A binder for this site must cover a helical surface where nonpolar side chains lie among hydroxyl groups and charges. Burying nonpolar surface releases water, but a polar group that loses its water needs a new partner. The target is a TetR-like C-terminal domain-containing protein from Streptomyces, and the sequence shown may be a single domain of it.

Target sequence: MELEDTGDLRHDLVDYLVVLADLLSTTTGRAMQRVIQSARENPEVALPVNRIFEQRLASLQQVVDHAVARGELPPVDGYFLAEMLTGPVHLYVSRGLHPFTRAEAERITDVVLAGPRHTAG

The starting design is an 81-residue minibinder that meets the target with its second and third helices: SPSEERKARVRRLLARLRRLIEEEKRRIEEEGLSEEEEEEIAELEIIYAATIQIFNDVNSENYNEIVEIVLRNAIERLESR

The two are predicted to dock like this:
């Protein structure tokens, strides 16, 4: 999963979340979630599961780190911010109560970005 | 190679799990297993379908490692009954 860094942080993050939700909503994406969940109590799966999440988040971390470098965000842990952005998407898709739309991606992104910007000020 | 050896093991585990599930389904038809046993078999069918889909479609060493562990656990659940 590759993400373009256009220099518009909010736009880039929203696009990422929409693509992630689409990926997770496919038949194969749902199968992946089921397999991971069925093994969550087995300690042998922790390492390969972590490698999958790290690979998935890598381009998002870069977009965040670039925004920090250009002064758009204060110094933040890019991996942690990426987890805070993507965690709600996983929950939303797994519950299946409502379609995940661009509007939901915007709401998540706005909430998550408000945190670092508020604490820096 | 270790990756090809894992794929070969996964193929064998998939075949074995499919066979064990079919055997348990025949026992359900013949002996009238409890609701708990029927629910467990239904869960294992879902796991089988998900693991074979991932194995065929994703072709990722990280996922193949997880798939192998999950299949071994499923087989152990059936063989310990």
């Amino acid at each position: 999963m590759e993400l373009e860094d256009t220099g518009d942080l909010r736009h880039d993050l929203v696009d990422y979340l929409v693509v992630l939700a689409d990926l997770l909503s496919t038949t194969t994406g749902r199968a992946m979630q089921r397999v991971i969940q069925s093994a969550r109590e087995n300690p042998e799966v922790a390492l390969p599961v972590n490698r999958i999440f790290e690979q998935r988040l890598a381009s998002l971390q870069q977009v965040v780190d670039h925004a920090v470098a250009r002064g758009e965000l204060p110094p933040v842990d890019g991996y942690f911010l990426a987890e805070m952005l993507t965690g709600p998407v996983h929950l939303y898709v797994s519950r299946g109560l409502h379609p995940f739309t661009r509007a939901e991606a915007e709401r998540i992104t706005d909430v998550v970005l408000a945190g670092p910007r508020h604490t820096a000020g | 190679s270790p990756s090809e050896e894992r794929k070969a093991r996964v193929r064998r585990l998939l075949a074995r799990l499919r066979r064990l599930i079919e055997e348990e389904k025949r026992r359900i038809e013949e002996e009238g297993l409890s609701e708990e046993e029927e629910e467990e078999i239904a869960e294992l069918e879902i796991i089988y379908a998900a693991t074979i889909q991932i194995f065929n479609d994703v072709n990722s060493e990280n996922y193949n490692e997880i798939v192998e562990i999950v299949l071994r656990n499923a087989i152990e659940r059936l063989e310990s009954r």

Every structure and binding outcome here comes from computation, not experiment. Each round makes one swap in the parent sequence, meaning the best design so far, and is judged against it.

Problem 1. Binder D57, in helix 2, forms a hydrogen bond with target T28. Comment on whether D57E is predicted to favour or disfavour binding.

Solution. It does neither to any clear degree in the prediction, so the parent sequence stands. E57 keeps the hydrogen bond, while binder N62 stops packing against target R51. Either length of acidic side chain seems able to reach the threonine.

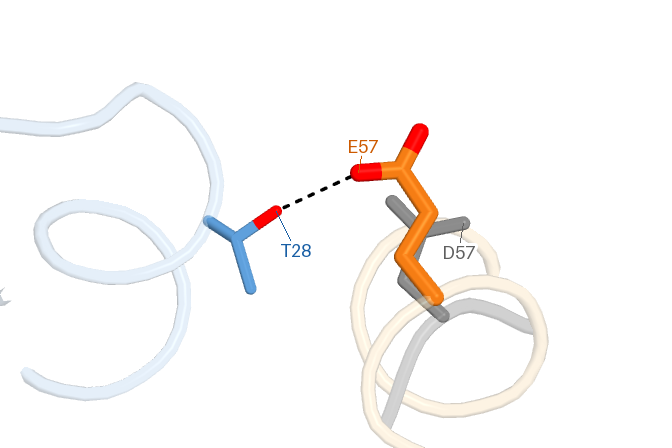
D57E beside target T28, with the old side chain in gray, the new one in orange and the target in blue. Each close-up shows one of several predicted models, with close polar atoms joined by dashes; a bond that most other predictions lack is treated as absent in the text.

Problem 2. Binder E65, in helix 3, lies against target P48 and forms a salt bridge with target R51. Is the E65I variant predicted to be the better binder?

Solution. Yes, predicted far better, and E65I enters the parent sequence. I65 still rests on P48, and binder I66 gains target V35, although the salt bridge and the hydrogen bond from binder N62 to R51 both go. A nonpolar cover for the proline ring is probably worth more than polar links that compete with water.

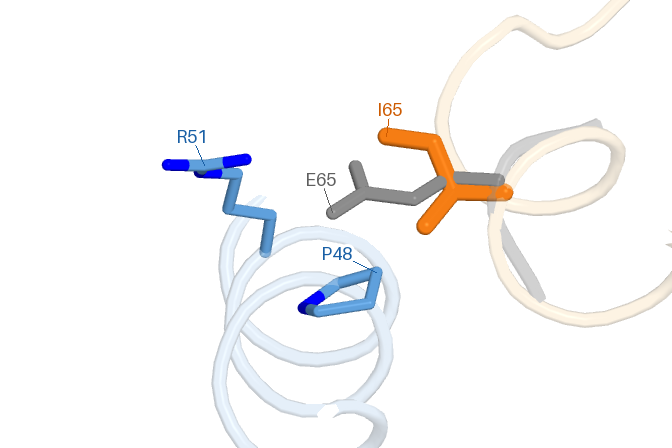
E65I with target P48 and R51.

Problem 3. Binder T51, in helix 2, only grazes target V35. Say what T51E does to predicted affinity.

Solution. It lowers predicted affinity sharply, and T51 stays. E51 also just brushes V35, while binder A50 loses target A31 and binder I66 gains target V45. These small shifts hardly explain so large a drop; a charge beside nonpolar surface may be the cost.

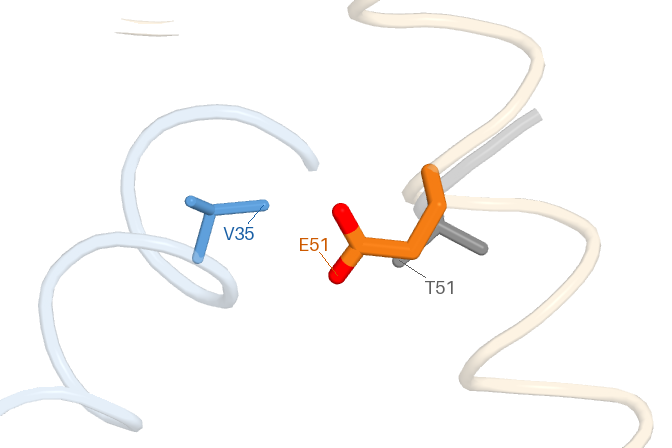
T51E with target V35.

Problem 4. Binder V58, in the loop between helices 2 and 3, touches target M32. Comment on whether V58I is expected to favour or disfavour binding.

Solution. It disfavours modelled binding and is set aside. I58 reaches target T28 as well as M32, but binder I66 trades target V35 for V45. The extra bulk may nudge the neighbouring helix out of its fit.

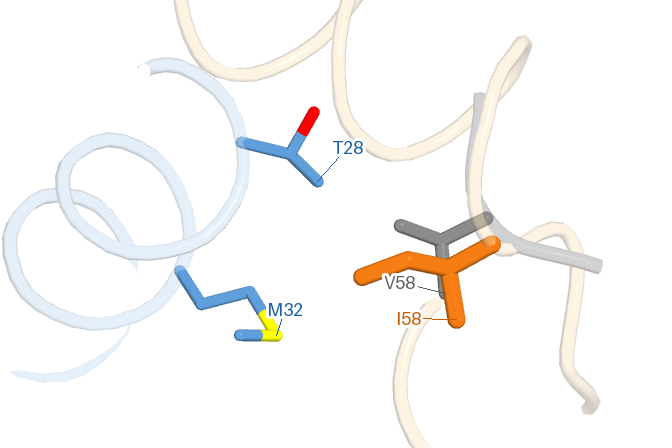
V58I with target T28 and M32.

Problem 5. Binder N62, in helix 3, sits against target P48, R51 and I52. Is the N62V variant predicted to be the better binder?

Solution. No, predicted worse, so the parent sequence is unchanged. V62 holds P48 and I52 but loses R51, and binder I66 parts from target V35. Valine offers the arginine no polar partner, which plausibly matters here.

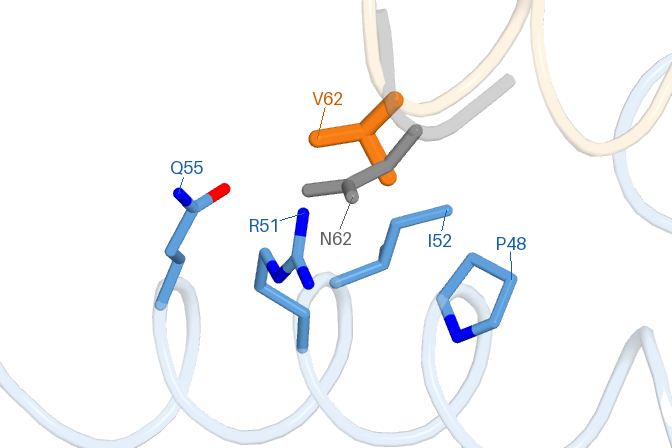
N62V with target P48, R51, I52 and Q55.

Problem 6. Binder Q53, in helix 2, hydrogen-bonds to target T28 and touches target A31. What does Q53S do to computed affinity?

Solution. It lowers computed affinity, and Q53 is retained. Serine preserves the hydrogen bond but no longer reaches A31. Glutamine therefore seems to contribute through the packing of its longer side chain as well as through hydrogen bonding.

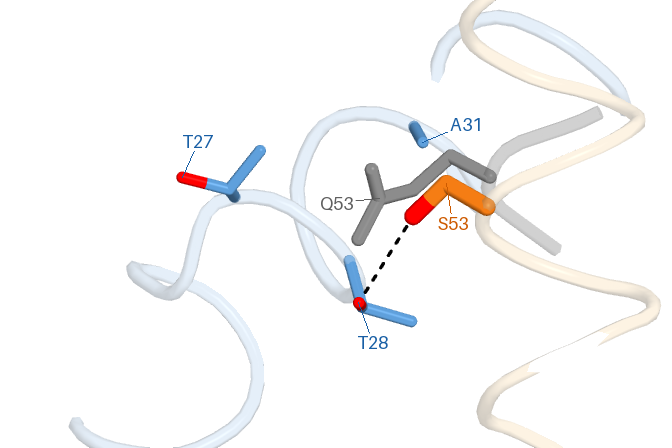
Q53S with target T27, T28 and A31.

Problem 7. Binder I66, in helix 3, nestles among target V35, P48 and V49. Comment on whether I66L favours or disfavours predicted binding.

Solution. It does neither: predicted binding is about the same, and I66 remains. Leucine keeps V35 and V49 and exchanges P48 for target V45, while binder V70 loses target A39. This patch apparently accepts a different shape of similar size and nonpolar character.

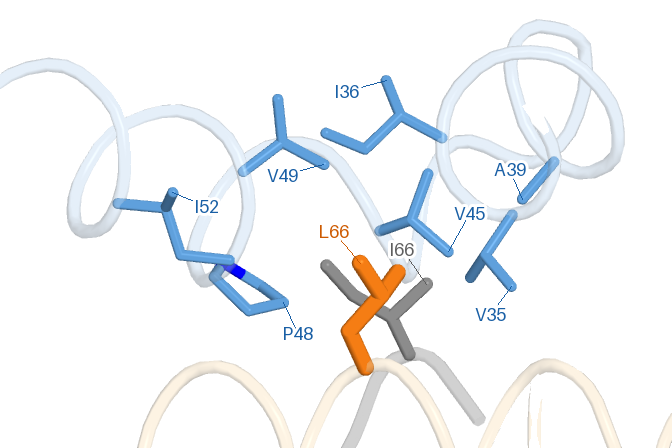
I66L among target V35, A39, V45, P48 and V49.

Problem 8. Binder I69, in helix 3, contacts target N42, E44 and V45. Is the I69R variant predicted to bind better?

Solution. No, predicted worse, and the swap is dropped. R69 hydrogen-bonds to the backbone of E44 and lies against E44 and target P48, leaving N42 and V45. No salt bridge appears despite the nearby glutamate, and the new bond probably fails to repay the lost packing.

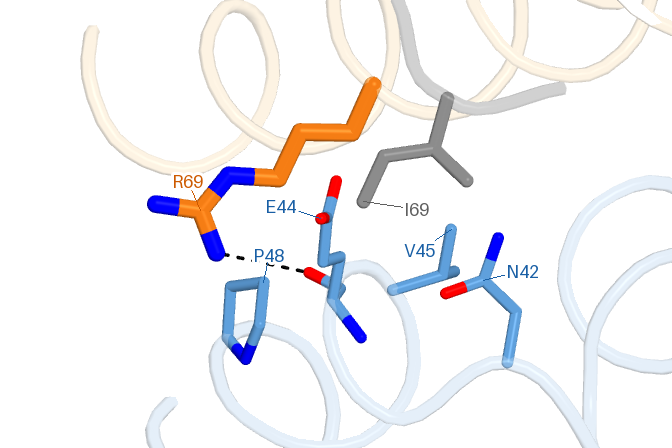
I69R with target N42, E44, V45 and P48.

Problem 9. Binder I54, in helix 2, presses against target A31, M32 and V35. Say what I54N does to predicted affinity.

Solution. It lowers predicted affinity greatly, so I54 stays. N54 still meets M32 and V35 but loses A31. The likely penalty is an amide held against nonpolar side chains that cannot replace its hydrogen bonds to water.

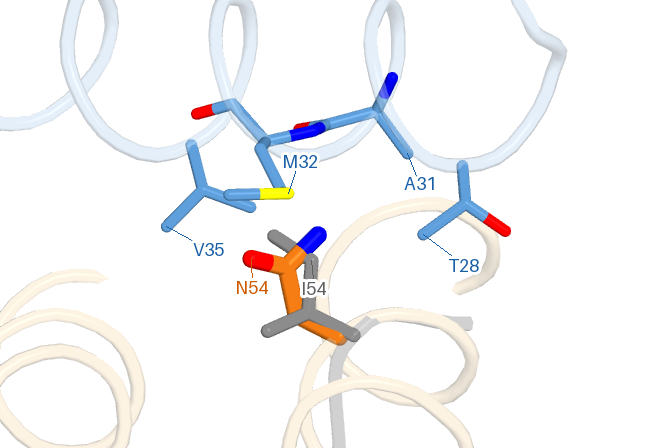
I54N with target T28, A31, M32 and V35.

Problem 10. Binder V70, in helix 3, rests on target A39. Comment on whether V70N is expected to favour or disfavour binding.

Solution. It strongly disfavours predicted binding, and V70 is kept. The variant cannot be placed reliably on the target, so its contacts are unknown. A polar amide may be a poor match for the alanine's methyl group, and asparagine may also weaken the helix.

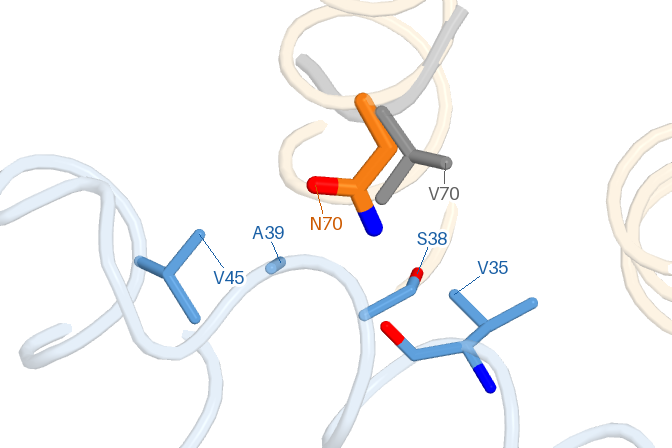
V70N, with the variant laid onto the earlier design's pose, near target V35, S38, A39 and V45.

Problem 11. Return to binder I54 and its target partners A31, M32 and V35. Is the I54Y variant predicted to be the better binder?

Solution. No, predicted far worse, and the parent sequence stands. No trustworthy arrangement of the complex emerges. The aromatic ring may be too large for the space; taken with I54N, this suggests that both size and polarity are constrained.

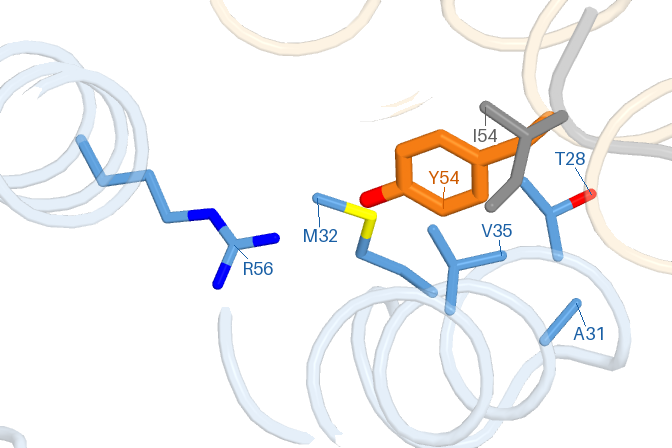
I54Y with target T28, A31, M32, V35 and R56.

Problem 12. Binder N62 still lies against target P48, R51 and I52. What does N62D do to modelled affinity?

Solution. It raises modelled affinity, and N62D joins E65I in the parent sequence. D62 keeps those neighbours and adds a salt bridge to R51. Binder A50 also gains target R34, and binder I66 gains target V45. Aspartate probably succeeds where valine does not because it preserves asparagine's shape while complementing the arginine's charge.

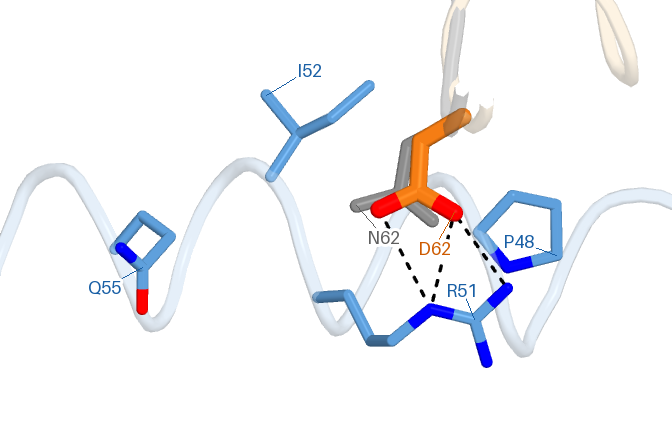
N62D with target P48, R51, I52 and Q55.

Problem 13. Binder I66 now touches target V35, V45, P48 and V49. Comment on whether I66K favours or disfavours predicted binding.

Solution. It heavily disfavours predicted binding and is discarded. The binder adopts a different pose, with K66 against target L47. Since leucine is tolerated here, the likely trouble is burying a charge among valines and a proline.

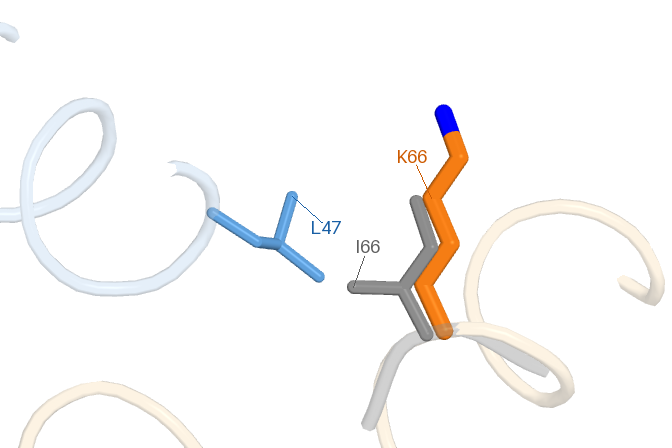
I66K with target L47, the old binder laid onto the new pose.

Problem 14. Binder L17, in helix 1, makes no consistent contact with the target. Is the L17A variant predicted to be the better binder?

Solution. No, predicted comparable, so L17 remains. Alanine has no lasting target contact either. The position lies away from the interface, and the modelled fold seems to tolerate a smaller residue that also suits helices.

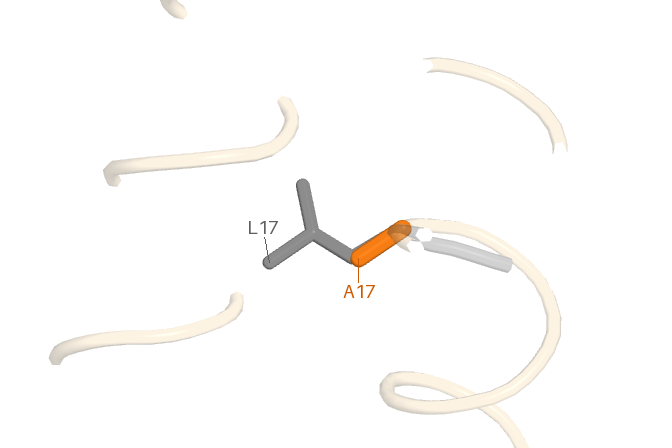
L17A, with no target residue near enough to draw.

Problem 15. Binder V58 touches target M32 from the loop. Say what V58W does to predicted affinity.

Solution. It lowers predicted affinity, and V58 stays. W58 spreads over target L23, T28, G29 and M32, while binder D57 gains packing against T28 and binder V70 against target V35. However, binder A50, Y63 and I66 lose target R34, I36 and V35, respectively. As with V58I, a larger loop residue seems to buy local contact at the expense of the fit elsewhere.

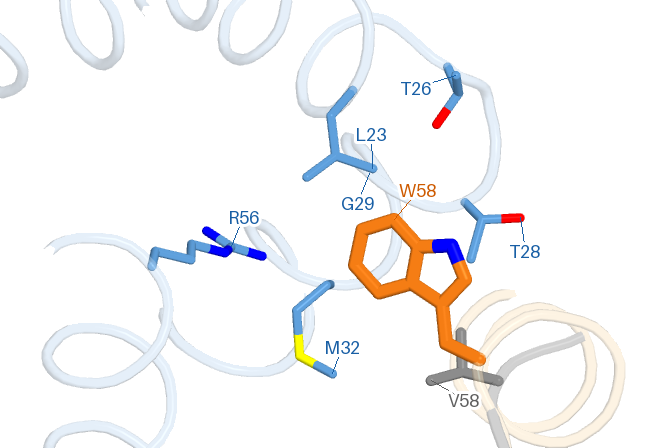
V58W among target L23, T28, G29 and M32.

Problem 16. Binder I69 meets target N42, E44 and V45 from helix 3. Comment on whether I69P is predicted to favour or disfavour binding.

Solution. It disfavours predicted binding by a wide margin and is not carried forward. The modelling yields no dependable placement from which to read contacts. Proline lacks the backbone hydrogen that helices use for bonding, so it probably distorts helix 3 as well as removing isoleucine's packing.

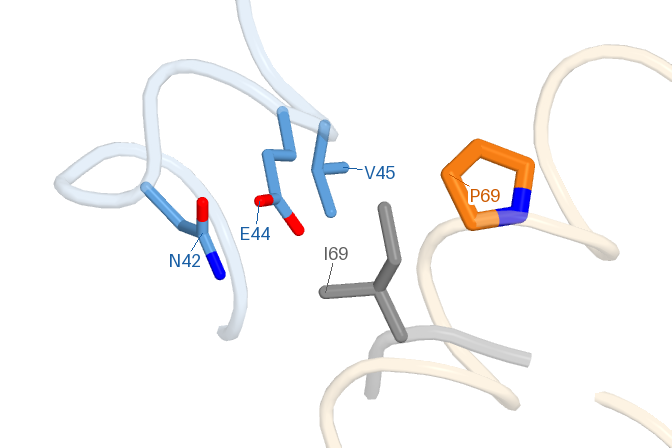
I69P with target N42, E44 and V45.

Problem 17. Binder Y63, in helix 3, lies against target M32, I36 and I52 and hydrogen-bonds to target R56. Is the Y63W variant predicted to bind better?

Solution. Yes, predicted better, and Y63W enters the parent sequence. W63 keeps the nonpolar partners without the hydrogen bond. Binder D57 gains packing against target T28, while binder I66 loses target V35 and V45, and binder I69 loses target N42. The contacts alone do not explain the gain, but the broader indole ring may cover the nonpolar patch more fully.

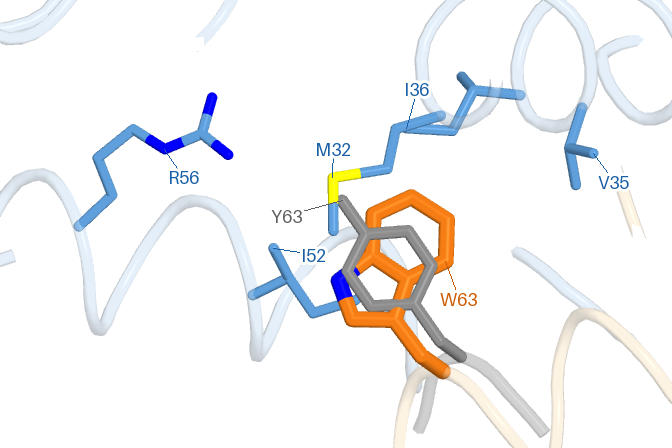
Y63W with target M32, V35, I36, I52 and R56.

Problem 18. Binder I54 remains against target A31, M32 and V35. What does I54V do to computed affinity?

Solution. It leaves computed affinity about unchanged, and I54 is retained. V54 keeps the same partners. Binder W63, I69 and V70 gain target V35, N42 and S38, respectively, while binder Q53 loses its packing against target T28. Unlike asparagine or tyrosine, valine is both compact and nonpolar, which probably lets it stand in for isoleucine.

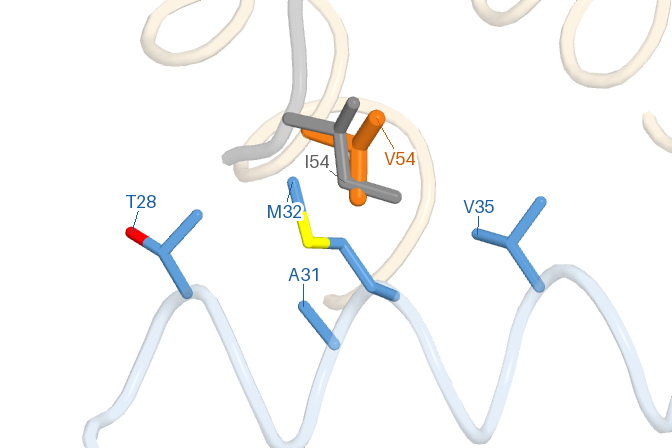
I54V with target T28, A31, M32 and V35.

The best design overall carries E65I, N62D and Y63W. It is predicted to bind far better than the start, and its interface is modelled with confidence.

Final sequence: SPSEERKARVRRLLARLRRLIEEEKRRIEEEGLSEEEEEEIAELEIIYAATIQIFNDVNSEDWNIIVEIVLRNAIERLESR

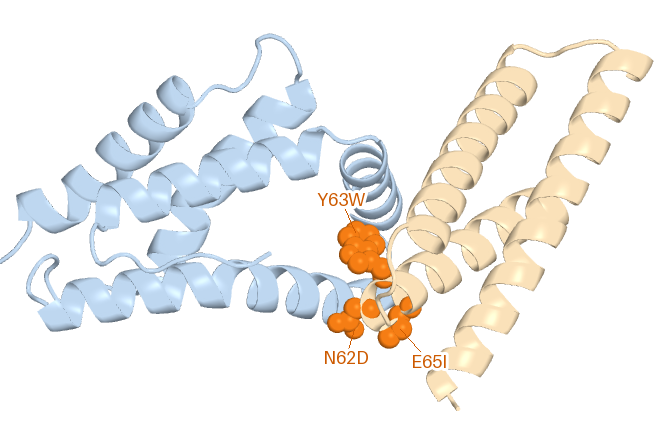
The whole final complex, with the target pale blue, the binder pale orange and the side chains changed by E65I, N62D and Y63W as orange spheres.

For this target, the predictions favour a nonpolar centre with well-placed polar partners around it. Binder position 54 suits isoleucine or valine against target A31, M32 and V35, and binder position 66 suits isoleucine or leucine near target V49. Tryptophan is preferred to tyrosine at binder position 63, over target M32, I36 and I52, and isoleucine is much preferred to glutamate at binder position 65, on target P48. Binder I69, against target E44 and V45, is worth keeping, as is binder V70, although it makes no clear contact in the final model.

Among the polar positions, the predictions favour binder D62 paired with target R51. Target T28 is well served by binder Q53, which also packs against target A31, and by either acidic residue at binder position 57.

On the binder, the predictions argue against glutamate at 51, lysine at 66, arginine or proline at 69, asparagine at 54 or 70, and tyrosine at 54. They also discourage shortening Q53 to serine, placing valine at 62 and enlarging V58, where added local contact comes with weaker predicted binding.